# Changing a minibinder for a Clostridium GntR-family regulator

The target is a GntR-family transcriptional regulator from Clostridium, possibly just one domain of it.

Target sequence: MNIIINFESDVPIYIQIRNEIVKGIASGNLEDGYSLPSVRAFAEDIGINMHTVNKAYNMLKSEGYIVLDRRHGAFVSVSRISEEDEKRFNDELRVIVSSCLAKGMKKEDIVSIVQSICNEMRGENE

Starting binder: NKKEKKKKKKLKKYKKLNKKENKKYDKYDEQFDEFVKKNGASDEDIEAFEAFLKKKADEYQEKVDAIMRQ

Computed backbone of the complex, before any changes:
Amino acid sequence: MNIIINFESDVPIYIQIRNEIVKGIASGNLEDGYSLPSVRAFAEDIGINMHTVNKAYNMLKSEGYIVLDRRHGAFVSVSRISEEDEKRFNDELRVIVSSCLAKGMKKEDIVSIVQSICNEMRGENE
Amino acid sequence: NKKEKKKKKKLKKYKKLNKKENKKYDKYDEQFDEFVKKNGASDEDIEAFEAFLKKKADEYQEKVDAIMRQ
Repeated sequence: MNIIINFESDVPIYIQIRNEIVKGIASGNLEDGYSLPSVRAFAEDIGINMHTVNKAYNMLKSEGYIVLDRRHGAFVSVSRISEEDEKRFNDELRVIVSSCLAKGMKKEDIVSIVQSICNEMRGENE
Repeated sequence: NKKEKKKKKKLKKYKKLNKKENKKYDKYDEQFDEFVKKNGASDEDIEAFEAFLKKKADEYQEKVDAIMRQ
């Protein structure tokens, strides 16, 4: 698993880690049951603080993407999407789409971007 | 320039914090491992330690955020 952290970004490092893992799951590169590195190993590999990795892993656990415990380590285990998840995703997407429209983007351009992202994650991996 | 000097100061503070907090993390791990060696650990003990580490990670992030706001 190769994750690149942008230390110059305004995005907190633990969010960057969370995002890269979710992208890996969505693309199929990190399959269900995939074993993530230990907090220490990951922090050492990237050159970051173990608390940052632990925070990212706990966020992933609370969001239903991994199992994390000291006996078994961290591994990918994606929970079934809930009605609460669906509502949250729809609300978040509504804000994003509103921002795009307010900036003058056309409907067809917004739909095209979403289609392109989906294709990159599920249809274009070789 | 003044912007680059300010950025260097933040990075130095961040690196100093990281070195200090990694030592604390190692100490927490060591203390829990000694507890387990002496007493064993129930699922409840493990969950409590993980909750403790989660709390410490949140506290660390607050310190990072404070440095970045300077």

However plausible they look, all structures and binding effects here are computed, not measured.

## 1. Position 60

Against the starting binder, changing tyrosine 60 to glutamate raises predicted affinity. Tyr60, on the binder's second helix, rests against the target's Asn49 and His51. Glutamate keeps both contacts and hydrogen bonds to target Asn49 and Thr52, which may outweigh the bonds to Asn49 lost by binder Asn18 and Asn22. This variant becomes the parent sequence, the baseline for the next step.

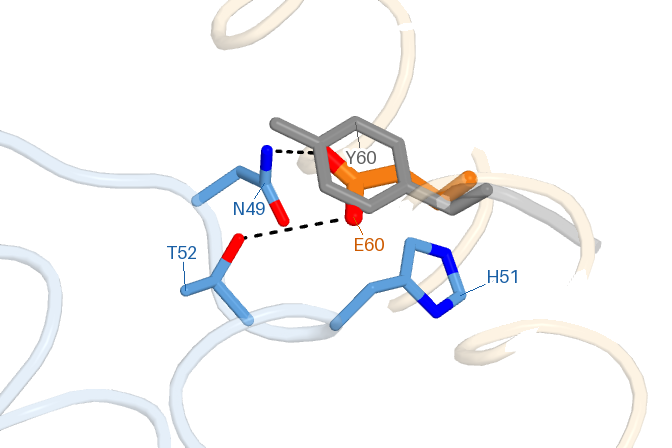
Tyrosine 60 (gray) to glutamate (orange), with target Asn49, His51 and Thr52 (blue). The close-ups each come from a single predicted structure, whose polar contacts are dashed; the text counts only contacts that most of the models share.

## 2. Positions 18 and 57

When asparagine 18 and alanine 57 both change to serine, binding should strengthen greatly. On the first helix, Ser18 keeps a hydrogen bond to target Asn49 but gives up target Gly47 and Ile48, while binder Tyr14 gains bonds to target Asn49 and Thr52. On the second helix, Ala57 only touches target His51 and Lys55, whereas serine's hydroxyl bonds to His51 and Asn54. Small polar groups seem to suit these sites, though this step cannot divide the credit. Both changes carry forward.

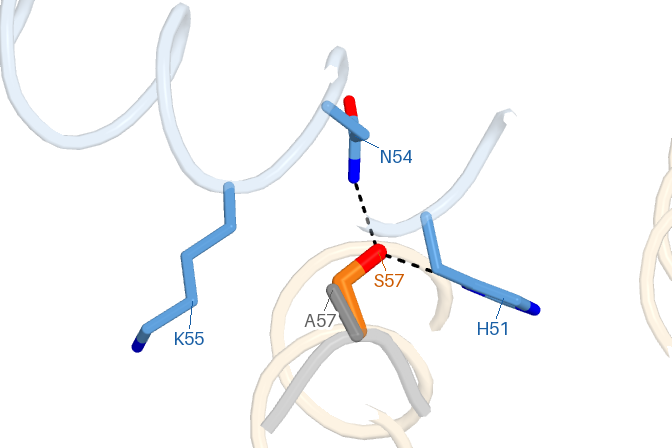
Alanine 57 to serine, with target His51, Asn54 and Lys55.

## 3. Positions 50 and 58

Changing glutamate 50 to proline and aspartate 58 to glutamine sharply reduces predicted affinity. In the parent sequence, Glu50 bonds to the backbone of target Arg70, and Asp58 forms a salt bridge with target Lys55. The variant has no reliable binding mode. Proline may distort the second helix and glutamine removes a charge, so either could be responsible. Neither is kept.

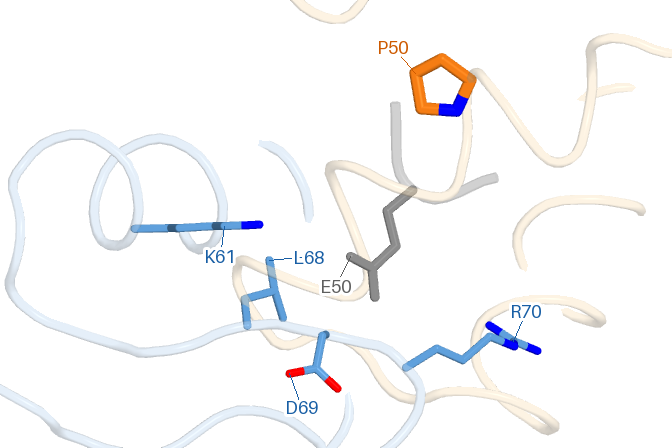
Glutamate 50 to proline, overlaid on the parent's pose, with target Leu68, Asp69 and Arg70.

## 4. Positions 25 and 32

Relative to the parent sequence, changing tyrosine 25 to glutamate and phenylalanine 32 to methionine greatly lowers predicted affinity. Both lie on the first helix, where Tyr25 covers target Val39, Met50, His51 and Asn54, and Phe32 leans on target Arg70. The variant cannot be placed with confidence. Putting a charge against a partly hydrophobic patch is a plausible cause, but both rings go at once. The pair is dropped.

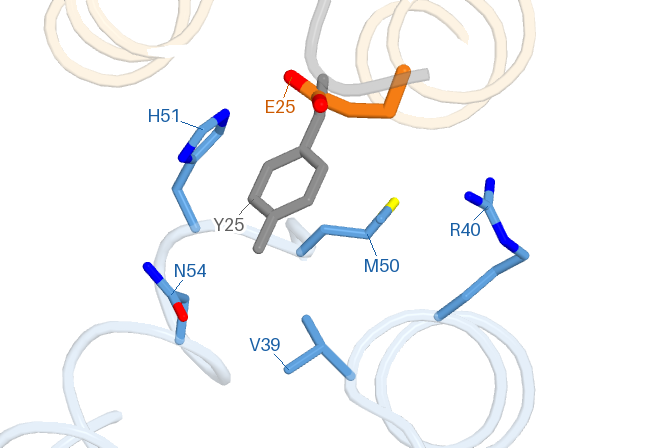
Tyrosine 25 to glutamate, with target Val39, Met50, His51 and Asn54.

## 5. Position 46

With isoleucine 46 changed to tryptophan, binding should stay about the same. Ile46, on the second helix, lies against target Arg71, and the larger ring also reaches Arg70. Binder Phe32 loses its contact with Arg70, however, so one contact may simply replace another. Ile46 stays.

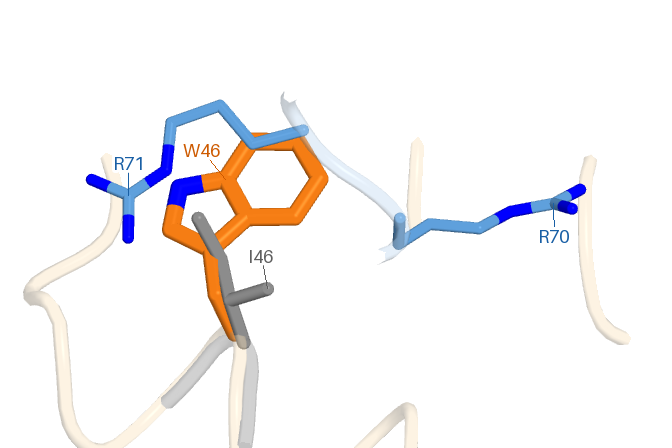
Isoleucine 46 to tryptophan, with target Arg70 and Arg71.

## 6. Position 26

The aspartate 26 to glutamate change is roughly neutral for predicted affinity. Either acid forms a salt bridge from the first helix to target Arg40, and the longer one also touches target Met50. The charge pairing appears to matter more than the extra reach. Asp26 is retained.

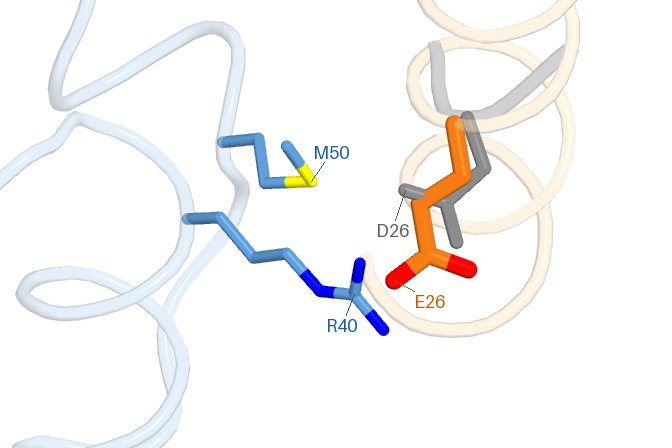
Aspartate 26 to glutamate, with target Arg40 and Met50.

## 7. Position 60

With the parent sequence as the baseline, changing glutamate 60 to alanine lowers predicted affinity. Alanine still touches target His51 but loses all contact with target Asn49, and binder Ser18 loses its bond to Asn49 too. A methyl group is probably too short to cover this site. Glu60 stays.

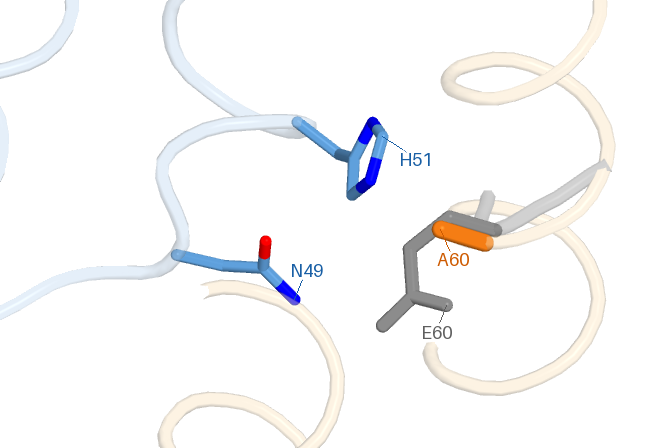
Glutamate 60 to alanine, with target Asn49 and His51.

## 8. Position 7

When lysine 7 changes to arginine, binding should persist essentially unchanged. Early in the first helix, Lys7 touches target Glu8 and bonds to its backbone. Arginine forms a salt bridge with it instead, while binder Ser18 loses its bond to target Asn49. Either positive side chain seems adequate, and Lys7 remains.

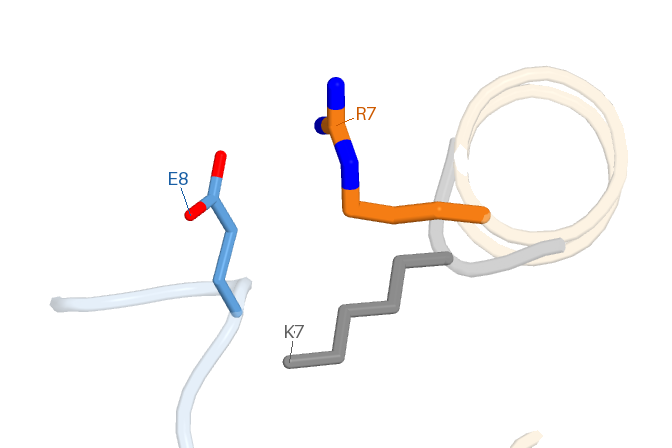
Lysine 7 to arginine, with target Glu8.

## 9. Position 26

The aspartate 26 to tryptophan change severely reduces predicted affinity. It removes the acid that pairs with target Arg40, and no dependable pose emerges. Since glutamate is tolerated here, the likely cause is the lost charge, the bulky ring, or both. The change is discarded.

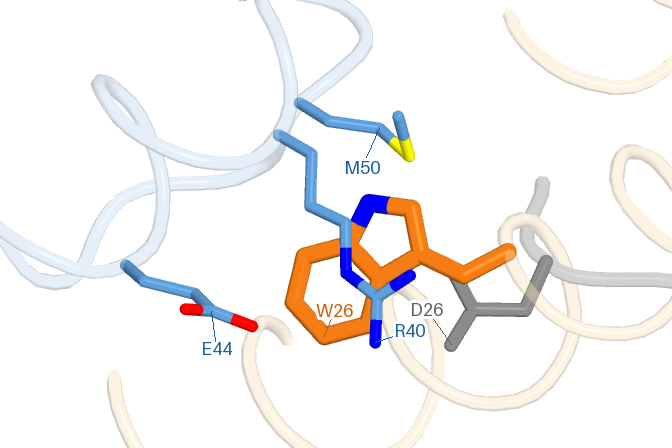
Aspartate 26 to tryptophan, with target Arg40, Glu44 and Met50.

## 10. Positions 33 and 53

Against the parent sequence, changing aspartate 33 to methionine and leucine 53 to valine lowers predicted affinity steeply. Asp33, on the first helix, forms a salt bridge with target Arg70, whereas methionine finds no lasting partner. Leu53 and Val53 both only graze target His51 and Asn54. The missing bridge is the more visible explanation, but valine also favors helices less than leucine does. Neither change is kept.

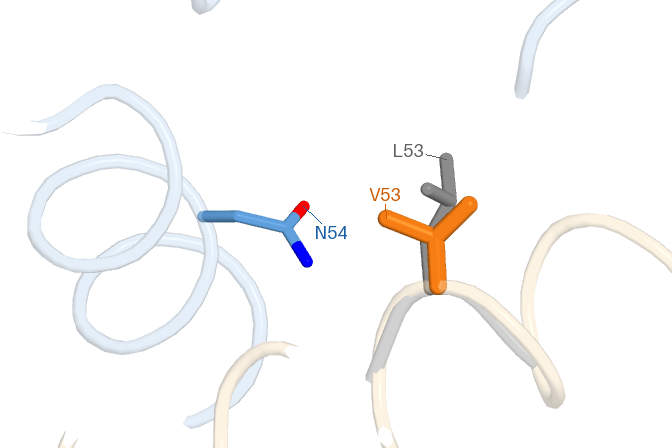
Leucine 53 to valine, with target Asn54.

## 11. Position 18

When serine 18 reverts to asparagine, binding should weaken. Asparagine still bonds to target Asn49 and adds contact with Ile48, but binder Tyr14 loses its contacts with both. The larger side chain may keep its neighbor from settling against this part of the target. This single change shows that Ser18 contributes to the predicted benefit in step 2, and it stays.

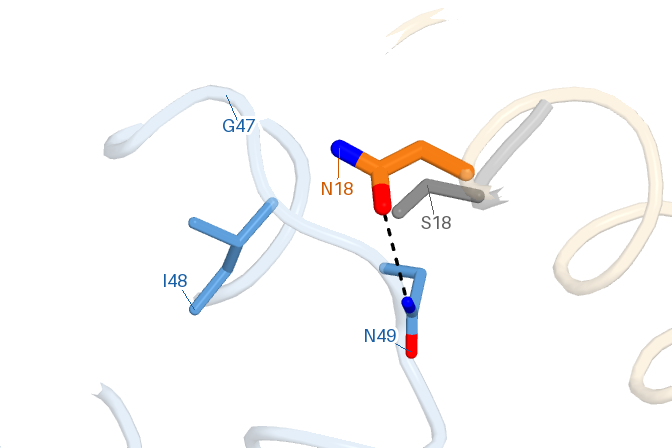
Serine 18 to asparagine, with target Gly47, Ile48 and Asn49.

## 12. Position 11

The leucine 11 to isoleucine change has little effect on predicted affinity. Both residues sit against target Phe7 from the first helix. They share size and hydrophobic character, and this contact seems indifferent to where the chain branches. Leu11 remains.

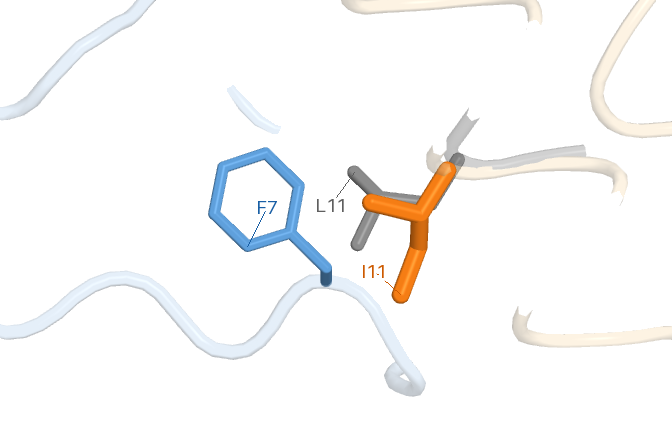
Leucine 11 to isoleucine, with target Phe7.

## 13. Position 60

Relative to the parent sequence, changing glutamate 60 to lysine keeps predicted affinity near baseline. Lysine touches target His51 but loses Asn49, just as alanine does, so these contacts do not explain why it fares better. Negative charge appears dispensable here, and a long side chain may be what helps. Glu60 is retained.

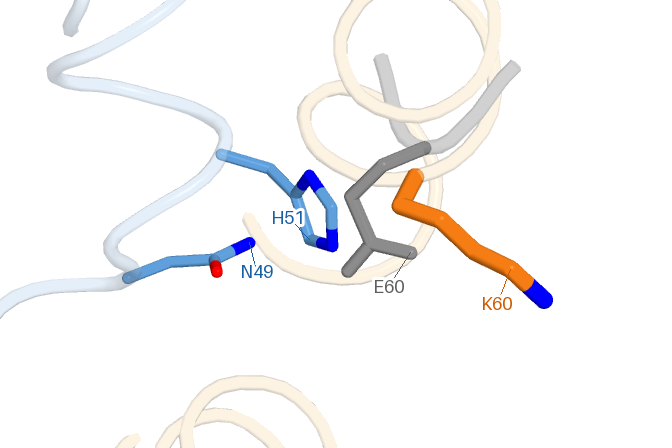
Glutamate 60 to lysine, with target Asn49 and His51.

## 14. Position 42

With serine 42 changed to glutamate, binding should hold roughly steady. This residue sits in the loop between the binder's helices and only brushes target Arg71 in either form. No salt bridge appears, a reminder that nearby opposite charges need not pair. Ser42 stays.

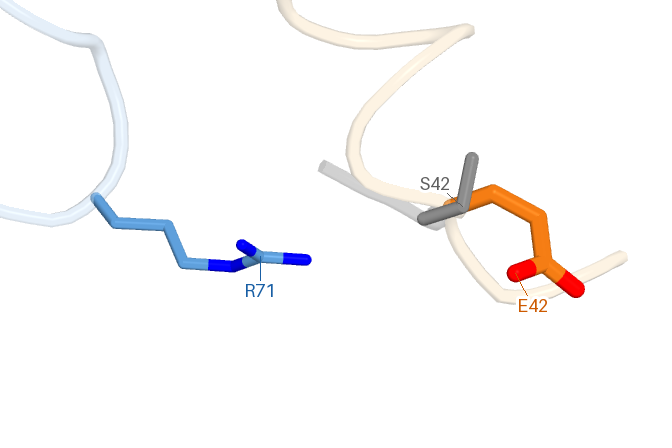
Serine 42 to glutamate, with target Arg71.

## 15. Positions 33 and 56

Changing aspartate 33 to alanine and lysine 56 to arginine greatly reduces predicted affinity. Alanine gives up the salt bridge to target Arg70, and binder Tyr14 loses contacts with target Asn49 and Thr52. Position 56 hardly meets target His51 with either side chain. Together with step 10, this points toward Asp33, although it is never changed alone. Both changes are dropped.

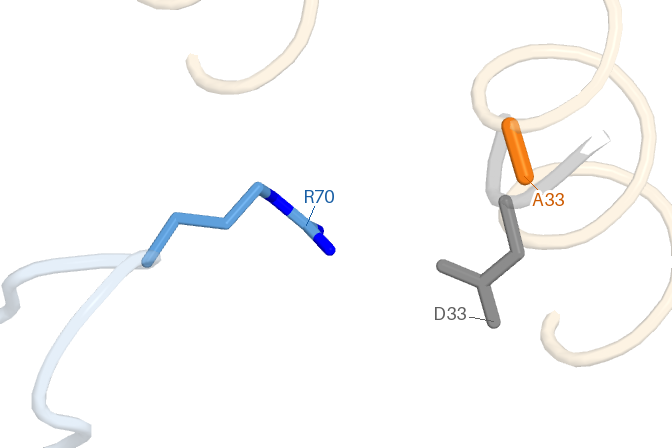
Aspartate 33 to alanine, with target Arg70.

## 16. Position 60

With the parent sequence as the baseline, returning glutamate 60 to tyrosine raises predicted affinity. The ring lies against target Asn49 and His51 without glutamate's hydrogen bond. Binder Ser18 and Asn22 gain bonds to target Asn49, and binder Glu21 gains a backbone bond with His51, while binder Lys7, Leu11 and Tyr14 lose some packing. This reverses step 1, suggesting that the two serines alter what suits position 60. The variant becomes the parent sequence.

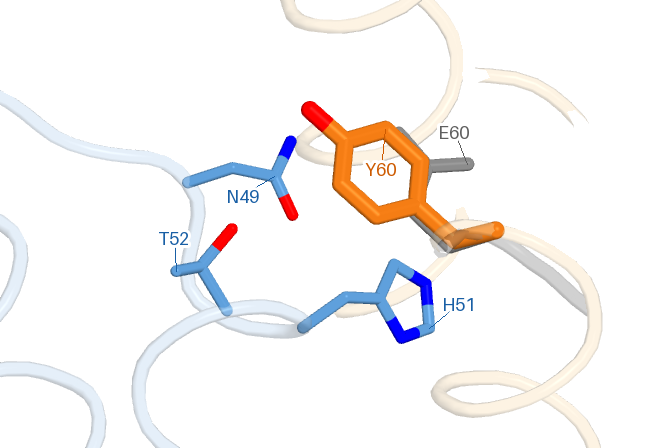
Glutamate 60 to tyrosine, with target Asn49, His51 and Thr52.

## 17. Position 21

When glutamate 21 changes to histidine, binding should weaken drastically. Glu21, on the first helix, has a backbone hydrogen bond with target His51, and the variant yields no trustworthy pose. That bond alone does not explain so large an effect, though a rigid ring might crowd the site. Glu21 stays.

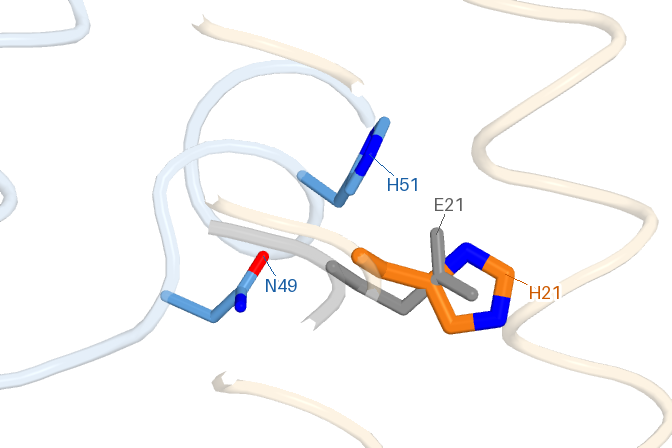
Glutamate 21 to histidine, overlaid on the parent's pose, with target Asn49 and His51.

## 18. Position 50

The glutamate 50 to glycine change is about neutral for predicted affinity. Glu50 touches target Asp69 and bonds to the backbone of Arg70, while glycine holds neither. These contacts therefore look expendable, so the result of step 3 more likely reflects proline itself or the loss of binder Asp58. Glu50 remains.

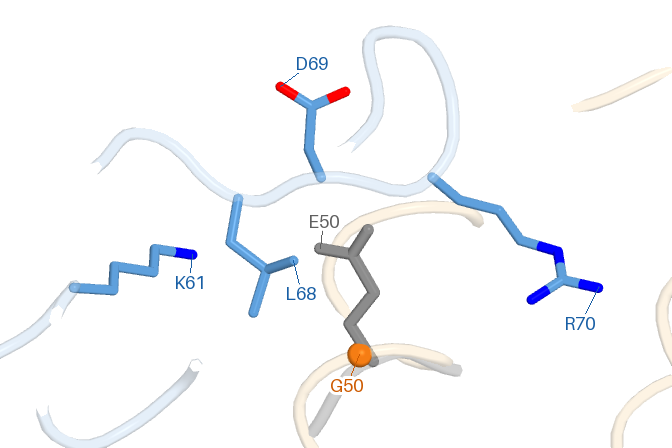
Glutamate 50 to glycine, with target Leu68, Asp69 and Arg70.

## 19. Position 18

Against the parent sequence, changing serine 18 to glutamine greatly lowers predicted affinity. Glutamine touches target Asn49 and keeps the backbone hydrogen bond with it, but serine's other bond disappears, as does the bond between binder Glu21 and target His51. As with asparagine, the likely difficulty is extra bulk in a close fit. Ser18 is kept.

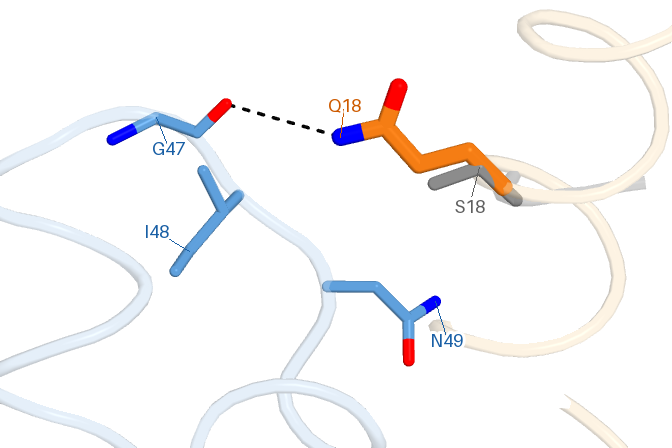
Serine 18 to glutamine, with target Gly47, Ile48 and Asn49.

## What the predictions favor

The best design is the one from step 16. It differs from the start only by Ser18 and Ser57, yet is predicted to bind far better, with a confidently modelled interface.

Final binder: NKKEKKKKKKLKKYKKLSKKENKKYDKYDEQFDEFVKKNGASDEDIEAFEAFLKKKSDEYQEKVDAIMRQ

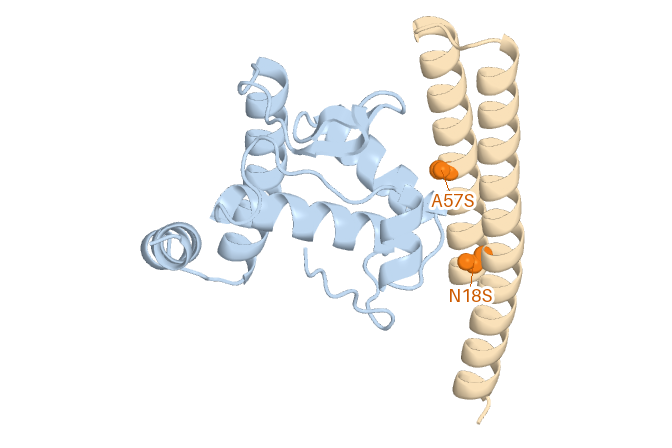
The final complex, with the target in pale blue, the binder in pale orange and the changed side chains as orange spheres.

Around the target's Asn49, His51 and Asn54, the predictions favor a close polar fit. The binder does best with a small serine at 18, glutamate at 21 and, once both serines are present, tyrosine at 60. Ser57 supplies hydrogen bonds, although its benefit is never isolated.

The target's basic residues call for acids: binder Asp26 or Glu26 facing Arg40, and probably Asp33 facing Arg70. Binder Asp29, Asp43 and Asp58 also form salt bridges but are not tested alone. The rings of binder Tyr25 and Phe32, changed only as a pair, look worth preserving. Binder positions 7, 11, 42 and 46 accept the replacements tried, and 50 accepts glycine.

The predictions argue against larger amides at binder position 18, histidine at 21, tryptophan at 26 and alanine at 60, and more tentatively against removing the acid at 33 or placing proline in the second helix.